Our target was a DUF2922 domain-containing protein from Enterococcaceae.

Target sequence: MAKKSTMTEVLHLVFSNSSNKETVLKIANPKADLTRDRIEEVMISIIESSIFYWIEDSTVAKEAYIRRVYVDELVSIS

Starting minibinder sequence: MSEEKRKEIGKKLAEAMAILGQPSFEELFKQIKKVNDPEFDELAKEMIRFVAKLSKVDEEELLKQFDKIVEEQSQ

In silico complex, binder last:
């Protein structure tokens, strides 16, 4: 790899229940054209799936955010 | 939950994963409820088939990965 500056993006989908217990699903390399409405629709679909053990009747979509980490390598000595 | 709704939900989840980005299949499969129930296994497999189609990934490879996780849960 000749290029040493990197950026990574991870979409965090946060769900909570009536006891305020949170579960986070992480999606790497989220697509650039995602909209808030689309993300919310996906979170609701996940809850409706009822396929995951942490989904309960009280489970709701709480928030979604992208964590961006930039690494600018200033010195590289082989 | 009815079988018809179960299949629709599995399809919606698969579509959601393909739309958002690169999901961790291992993470998703590990979070699937681990019950000894043939109807539930069919829901999971239906979701996996849709995920494979939408992600253009080999269906048999994803199903093998899921079977391995289920087998580990059975021990």

Structures and binding outcomes alike were computer predictions, a model's view of the interface rather than measurements.

The first variant, Q22N, in a loop of the binder, was predicted to bind about as well as the start. Neither could be placed reliably on the target, so there were no contacts to compare, and the starting design stayed.

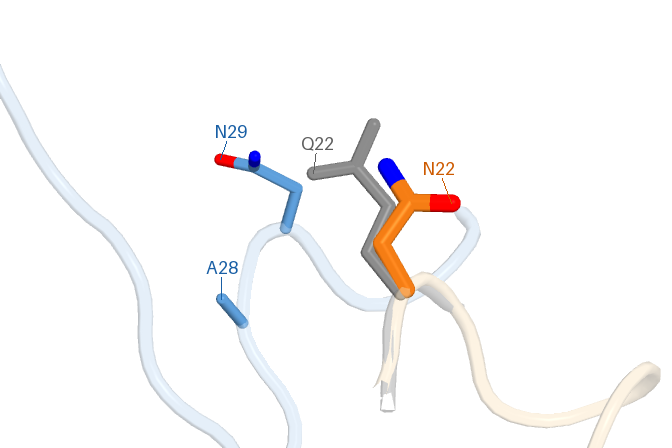
Binder mutation Q22N near target A28 and N29, with the old side chain gray, the new one orange and the target's residues blue. Each close-up shows one of several predicted models, with close polar atoms joined by dashes; some don't hold up in repeat predictions, and the text doesn't count them.

Next came L13F, in the binder's first helix, and it was computed to be neutral. The binding mode was as uncertain with the aromatic ring as with leucine, so L13 remained.

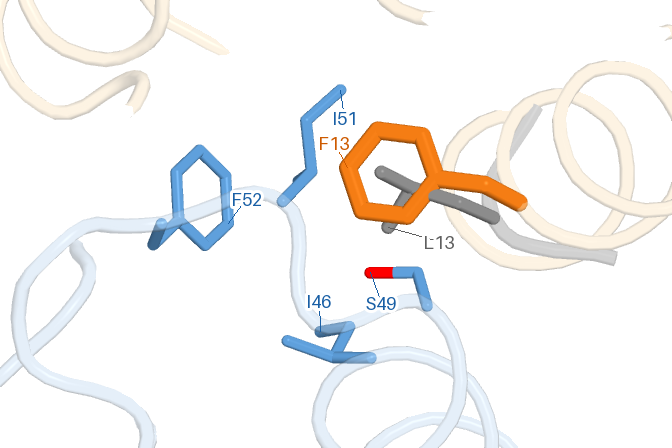
L13F beside target I46, S49, I51 and F52.

A16G, in the same helix, was predicted to bind better. The binder now had a defined position, with G16 just grazing target V42. Glycine usually destabilizes a helix, but losing the methyl group may have let this one sit closer to the target's helix. This became the best design so far.

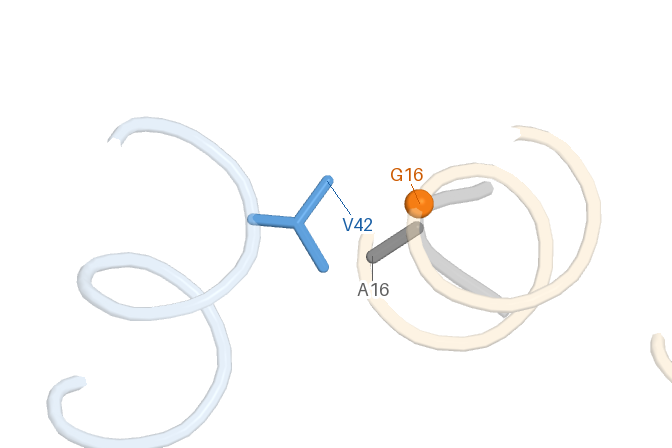
A16G next to target V42.

On that background, K33H/M47K, in the second and third helices, was computed to be unfavorable. Binder K33 had hydrogen-bonded to the backbones of target S50 and I51 and rested against I51, F52 and Y53, while binder M47 had touched target I51. The variant had no reliable placement. Putting a charge beside an isoleucine could have hurt, as could losing the long lysine at 33.

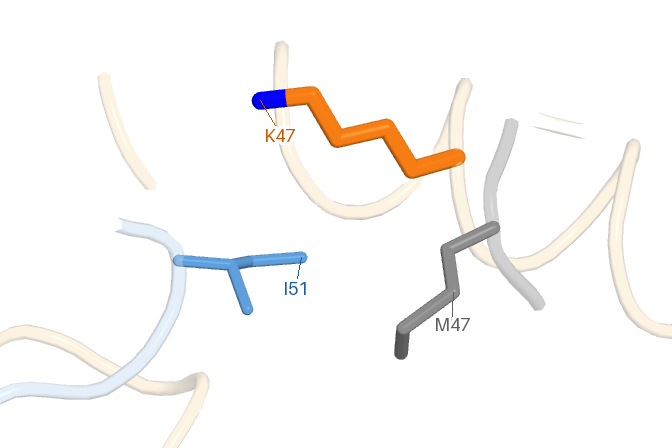
M47K near target I51, with the variant laid onto the earlier design's pose.

Q22N/K33Y was predicted to bind worse. Binder Q22 had made a backbone hydrogen bond with target A28 and another hydrogen bond to N29. With a shorter amide there and a ring at 33, the binding mode became uncertain, and the two effects could not be separated.

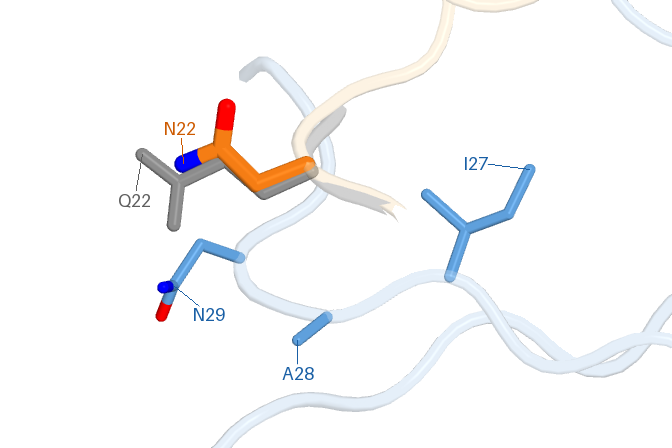
Q22N alongside target I27, A28 and N29.

What about L43A, in the third helix? It was computed to be unfavorable. The leucine had only brushed target S49 and I51, yet with alanine the binder had no dependable pose. Perhaps that bulk supported the binder's own helices as well as the edge of the interface.

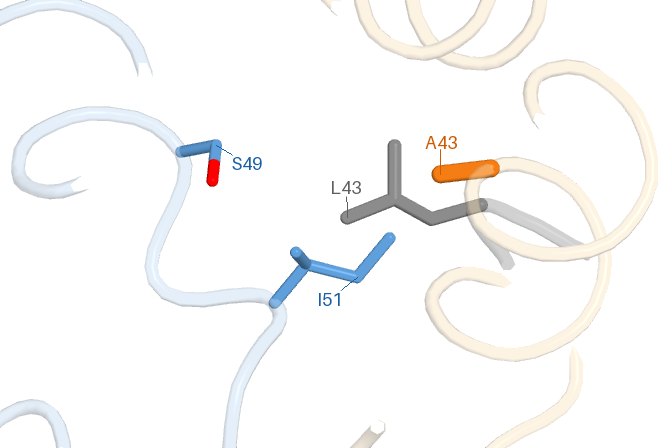
L43A near target S49 and I51.

K33F, on its own, was predicted to bind worse. Lysine's contacts along target S50 to Y53 gave way to an uncertain placement. Every variant with a ring at 33 had now lost ground, which suggested that a flexible, charged side chain suited this design, despite the target's aromatic residues nearby.

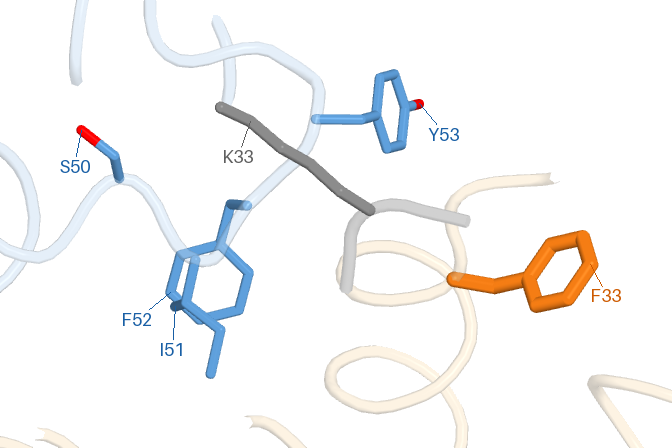
K33F with target S50, I51, F52 and Y53.

F40G/M47I, both in the third helix, was computed to be unfavorable. Binder F40 had made no lasting contact with the target, M47 had leaned on target I51, and the variant could not be placed reliably. Glycine and a beta-branched residue may together have weakened the helix. A16G alone was still the best design so far.

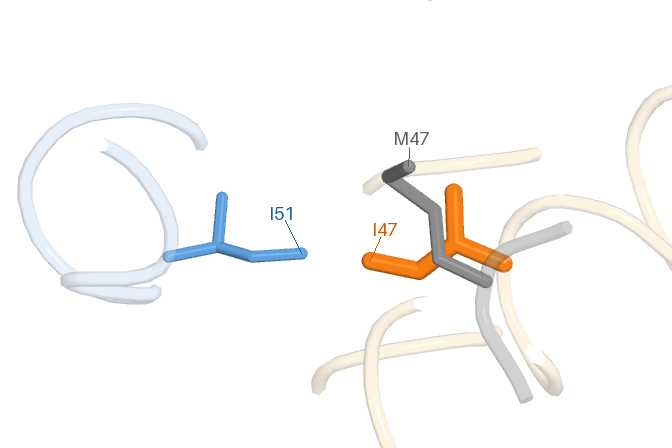
M47I beside target I51.

F40K/D58S, in the third helix and a loop, was predicted to bind far better. Where phenylalanine had made no lasting contact, K40 hydrogen-bonded to the backbone of target S49 and S50 and lay against S50. Binder position 58 had no regular target partner before or after. The pose shifted, bringing binder L13, M17 and P23 onto target S49, I46 and I27, respectively, and taking binder M47 off target I51.

A target helix ended at S49, and the exposed carbonyls at such an end tend to welcome a lysine. That made K40 a plausible explanation, although neither mutation was tested alone. Both were carried forward.

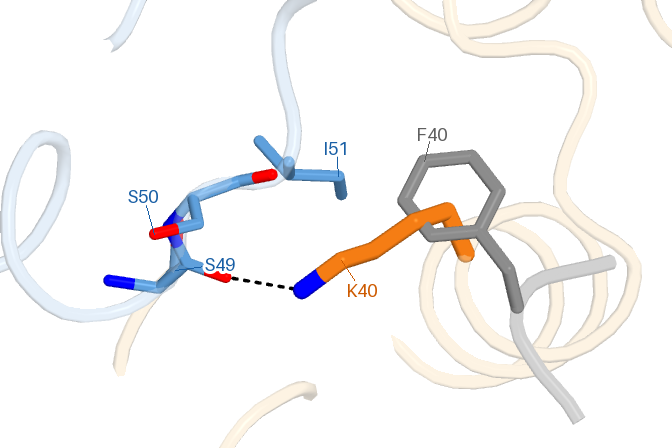
F40K with target S49, S50 and I51.

P23G/I32V, in the first loop and second helix, was computed to be strongly unfavorable. Binder P23 had rested on target I27, and binder I32 on target I51 and F52. The variant sat differently, with neither new residue in regular contact. Trading rigid proline for glycine might have loosened the loop, but the pair left the cause open.

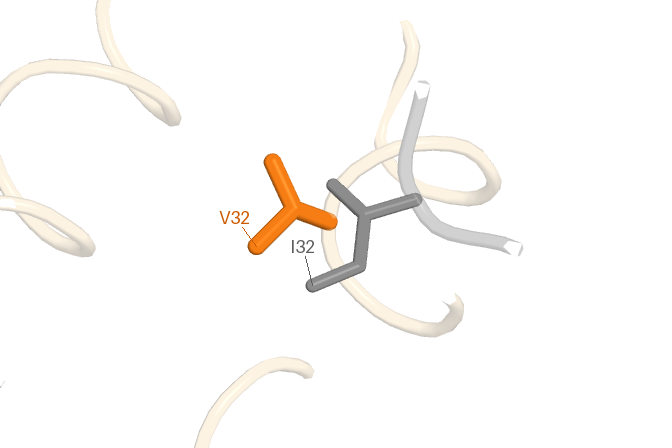
I32V, with the old binder laid onto the new pose and no target residue close enough to draw.

P23M/L43W was predicted to bind far worse. The proline had met target I27 and the leucine target I51, and now there was no trustworthy pose at all. A floppier loop, an oversized tryptophan or both could have been responsible.

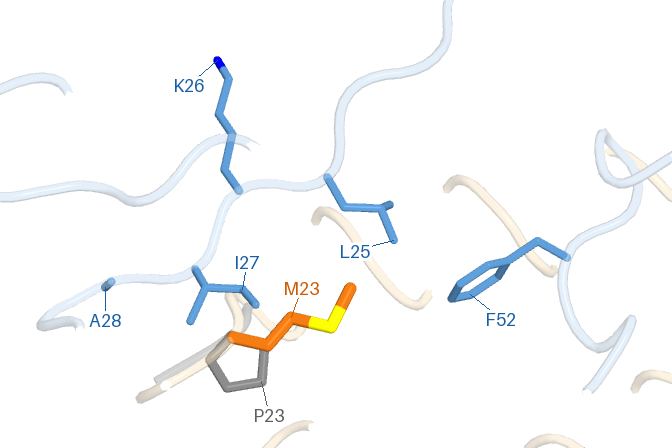
P23M near target L25, K26, I27, A28 and F52.

Back in that loop, Q22E was computed to be favorable. Like glutamine, glutamate lay against target A28 and N29, keeping the backbone hydrogen bond with A28 and the hydrogen bond to N29. Elsewhere, binder I9 gained a contact with target S49. The unchanged local contacts did not explain the gain, though a negative charge might have suited a target stretch bearing K26 and K31. E22 joined the best design so far.

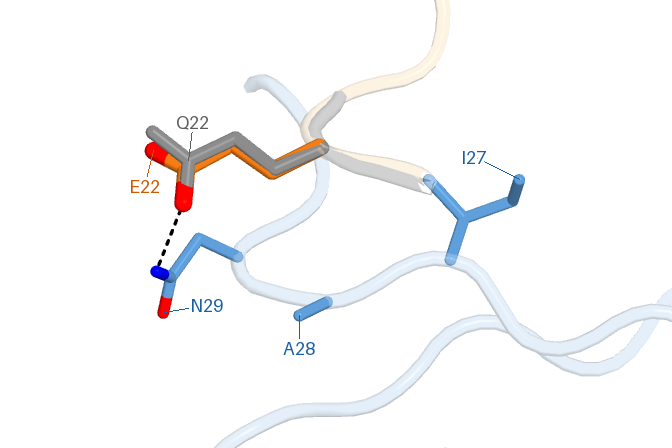
Q22E alongside target I27, A28 and N29.

I32V/L43I was predicted to bind better. Binder V32 kept the contacts with target I51 and F52, and binder I43 stayed on I51. Meanwhile, binder L28 reached target L25, and binder K40 settled against target I51 while giving up its hydrogen bond to S49. These modest changes in shape seemed to refine the hydrophobic fit, and both were kept, with the credit going to the pair. Valine at 32 was evidently acceptable in this setting.

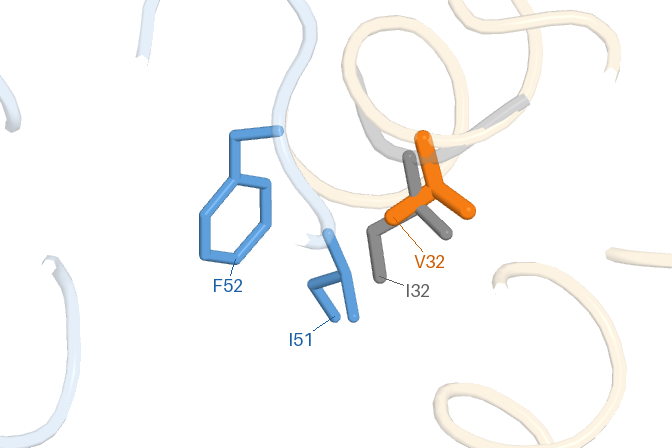
I32V beside target I51 and F52.

Q31R/F50N, in the second and third helices, was computed to be highly unfavorable. Binder Q31 had nestled against target F52, Y53 and W54, with a backbone hydrogen bond to Y53 and a further hydrogen bond to W54. Arginine reached the backbone of target V24, but lost the W54 hydrogen bond and the F52 contact. Binder V32, K34 and V35 also lost contacts, although P23 and K33 gained some. Binder position 50 had no lasting target contact in either form.

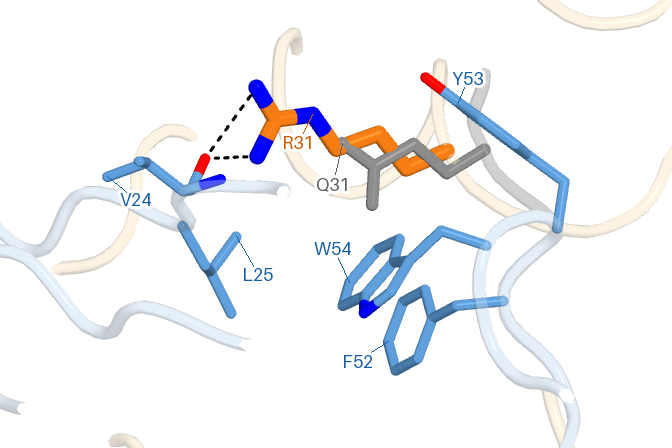
Q31R with target V24, L25, F52, Y53 and W54.

S55K/K56G, where the third helix ran into a loop, was predicted to bind worse. Neither position engaged the target before or after, and binder P23 even gained a contact with target I27, so the contacts offered no explanation.

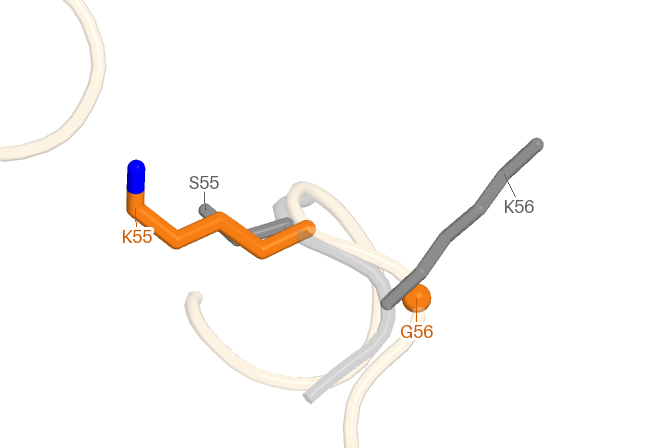
S55K/K56G, with no target residue close enough to draw.

Q31R by itself was predicted to bind far worse. Arginine again exchanged the hydrogen bond to target W54 for one to the V24 backbone. Binder K33 gained contacts, but binder M17, V32 and K34 came off target I46, I51 and Y53, respectively. This mutation was therefore enough for a large predicted loss, probably because the longer side chain disturbed how the second helix was seated.

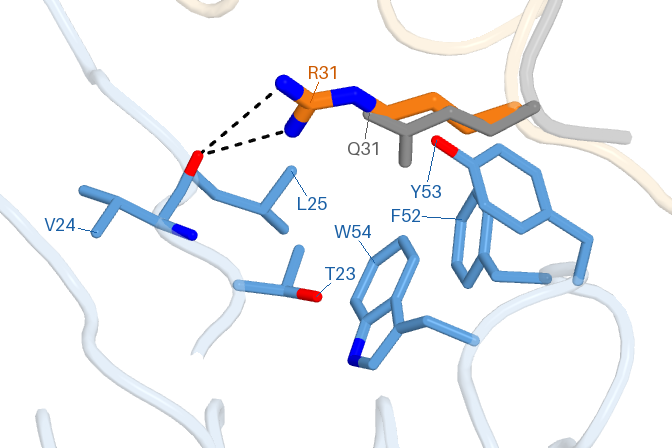
Q31R among target T23, V24, L25, F52, Y53 and W54.

I19A/Q31R, in the first and second helices, was computed to be strongly unfavorable. Binder I19 had lain against target R38, whereas alanine only skimmed target K31, L34 and R38. Binder R31 once more bonded to target V24 instead of W54, and binder E22, V32 and K34 lost some packing. Since Q31R alone had fared so poorly, the effect of I19A remained unclear.

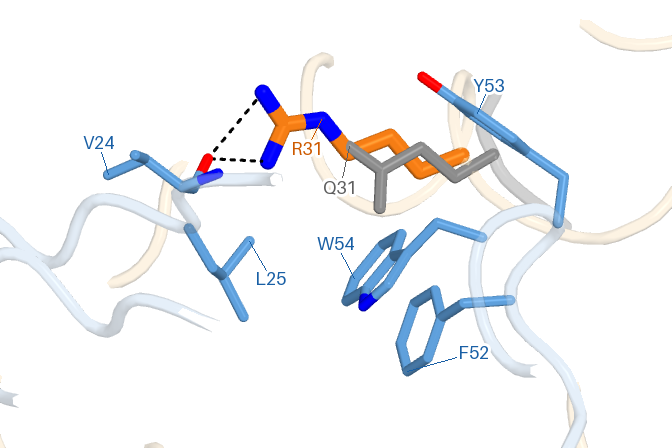
Q31R near target V24, L25, F52, Y53 and W54.

The best design overall was thus A16G/Q22E/I32V/F40K/L43I/D58S. It had a confidently modelled interface and was predicted to bind far better than the start.

Final sequence: MSEEKRKEIGKKLAEGMAILGEPSFEELFKQVKKVNDPEKDEIAKEMIRFVAKLSKVSEEELLKQFDKIVEEQSQ

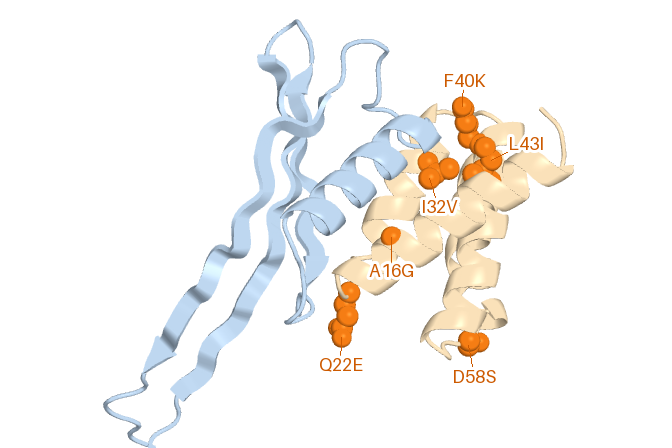
The whole final complex, with the target pale blue, the binder pale orange and the side chains that differ from the start as orange spheres.

So what did this target want from a binder? The predictions favored a largely hydrophobic first helix, with binder I9, L13, M17 and I19 along the target helix from R38 to S49, and a tiny glycine at 16. Binder L20 met target L11, I27, L34, I39 and V42, while binder K12 formed a salt bridge with target E48. In the loop, glutamate was preferred at 22, against target A28 and N29.

Around target I51, F52 and Y53, the predictions favored aliphatic side chains of moderate size: binder L28, V32, V35 and I43. Polar partners flanked them, with binder K40 on the backbone of target S50 and binder Q31 bonded to target Y53 and W54.

The clearest things to avoid were arginine at binder position 31 and, at least in the earlier pose, alanine at 43 and phenylalanine at 33. Replacing binder P23 or M47, or putting tryptophan at 43, was also computed to be unfavorable, though each was only seen alongside another mutation.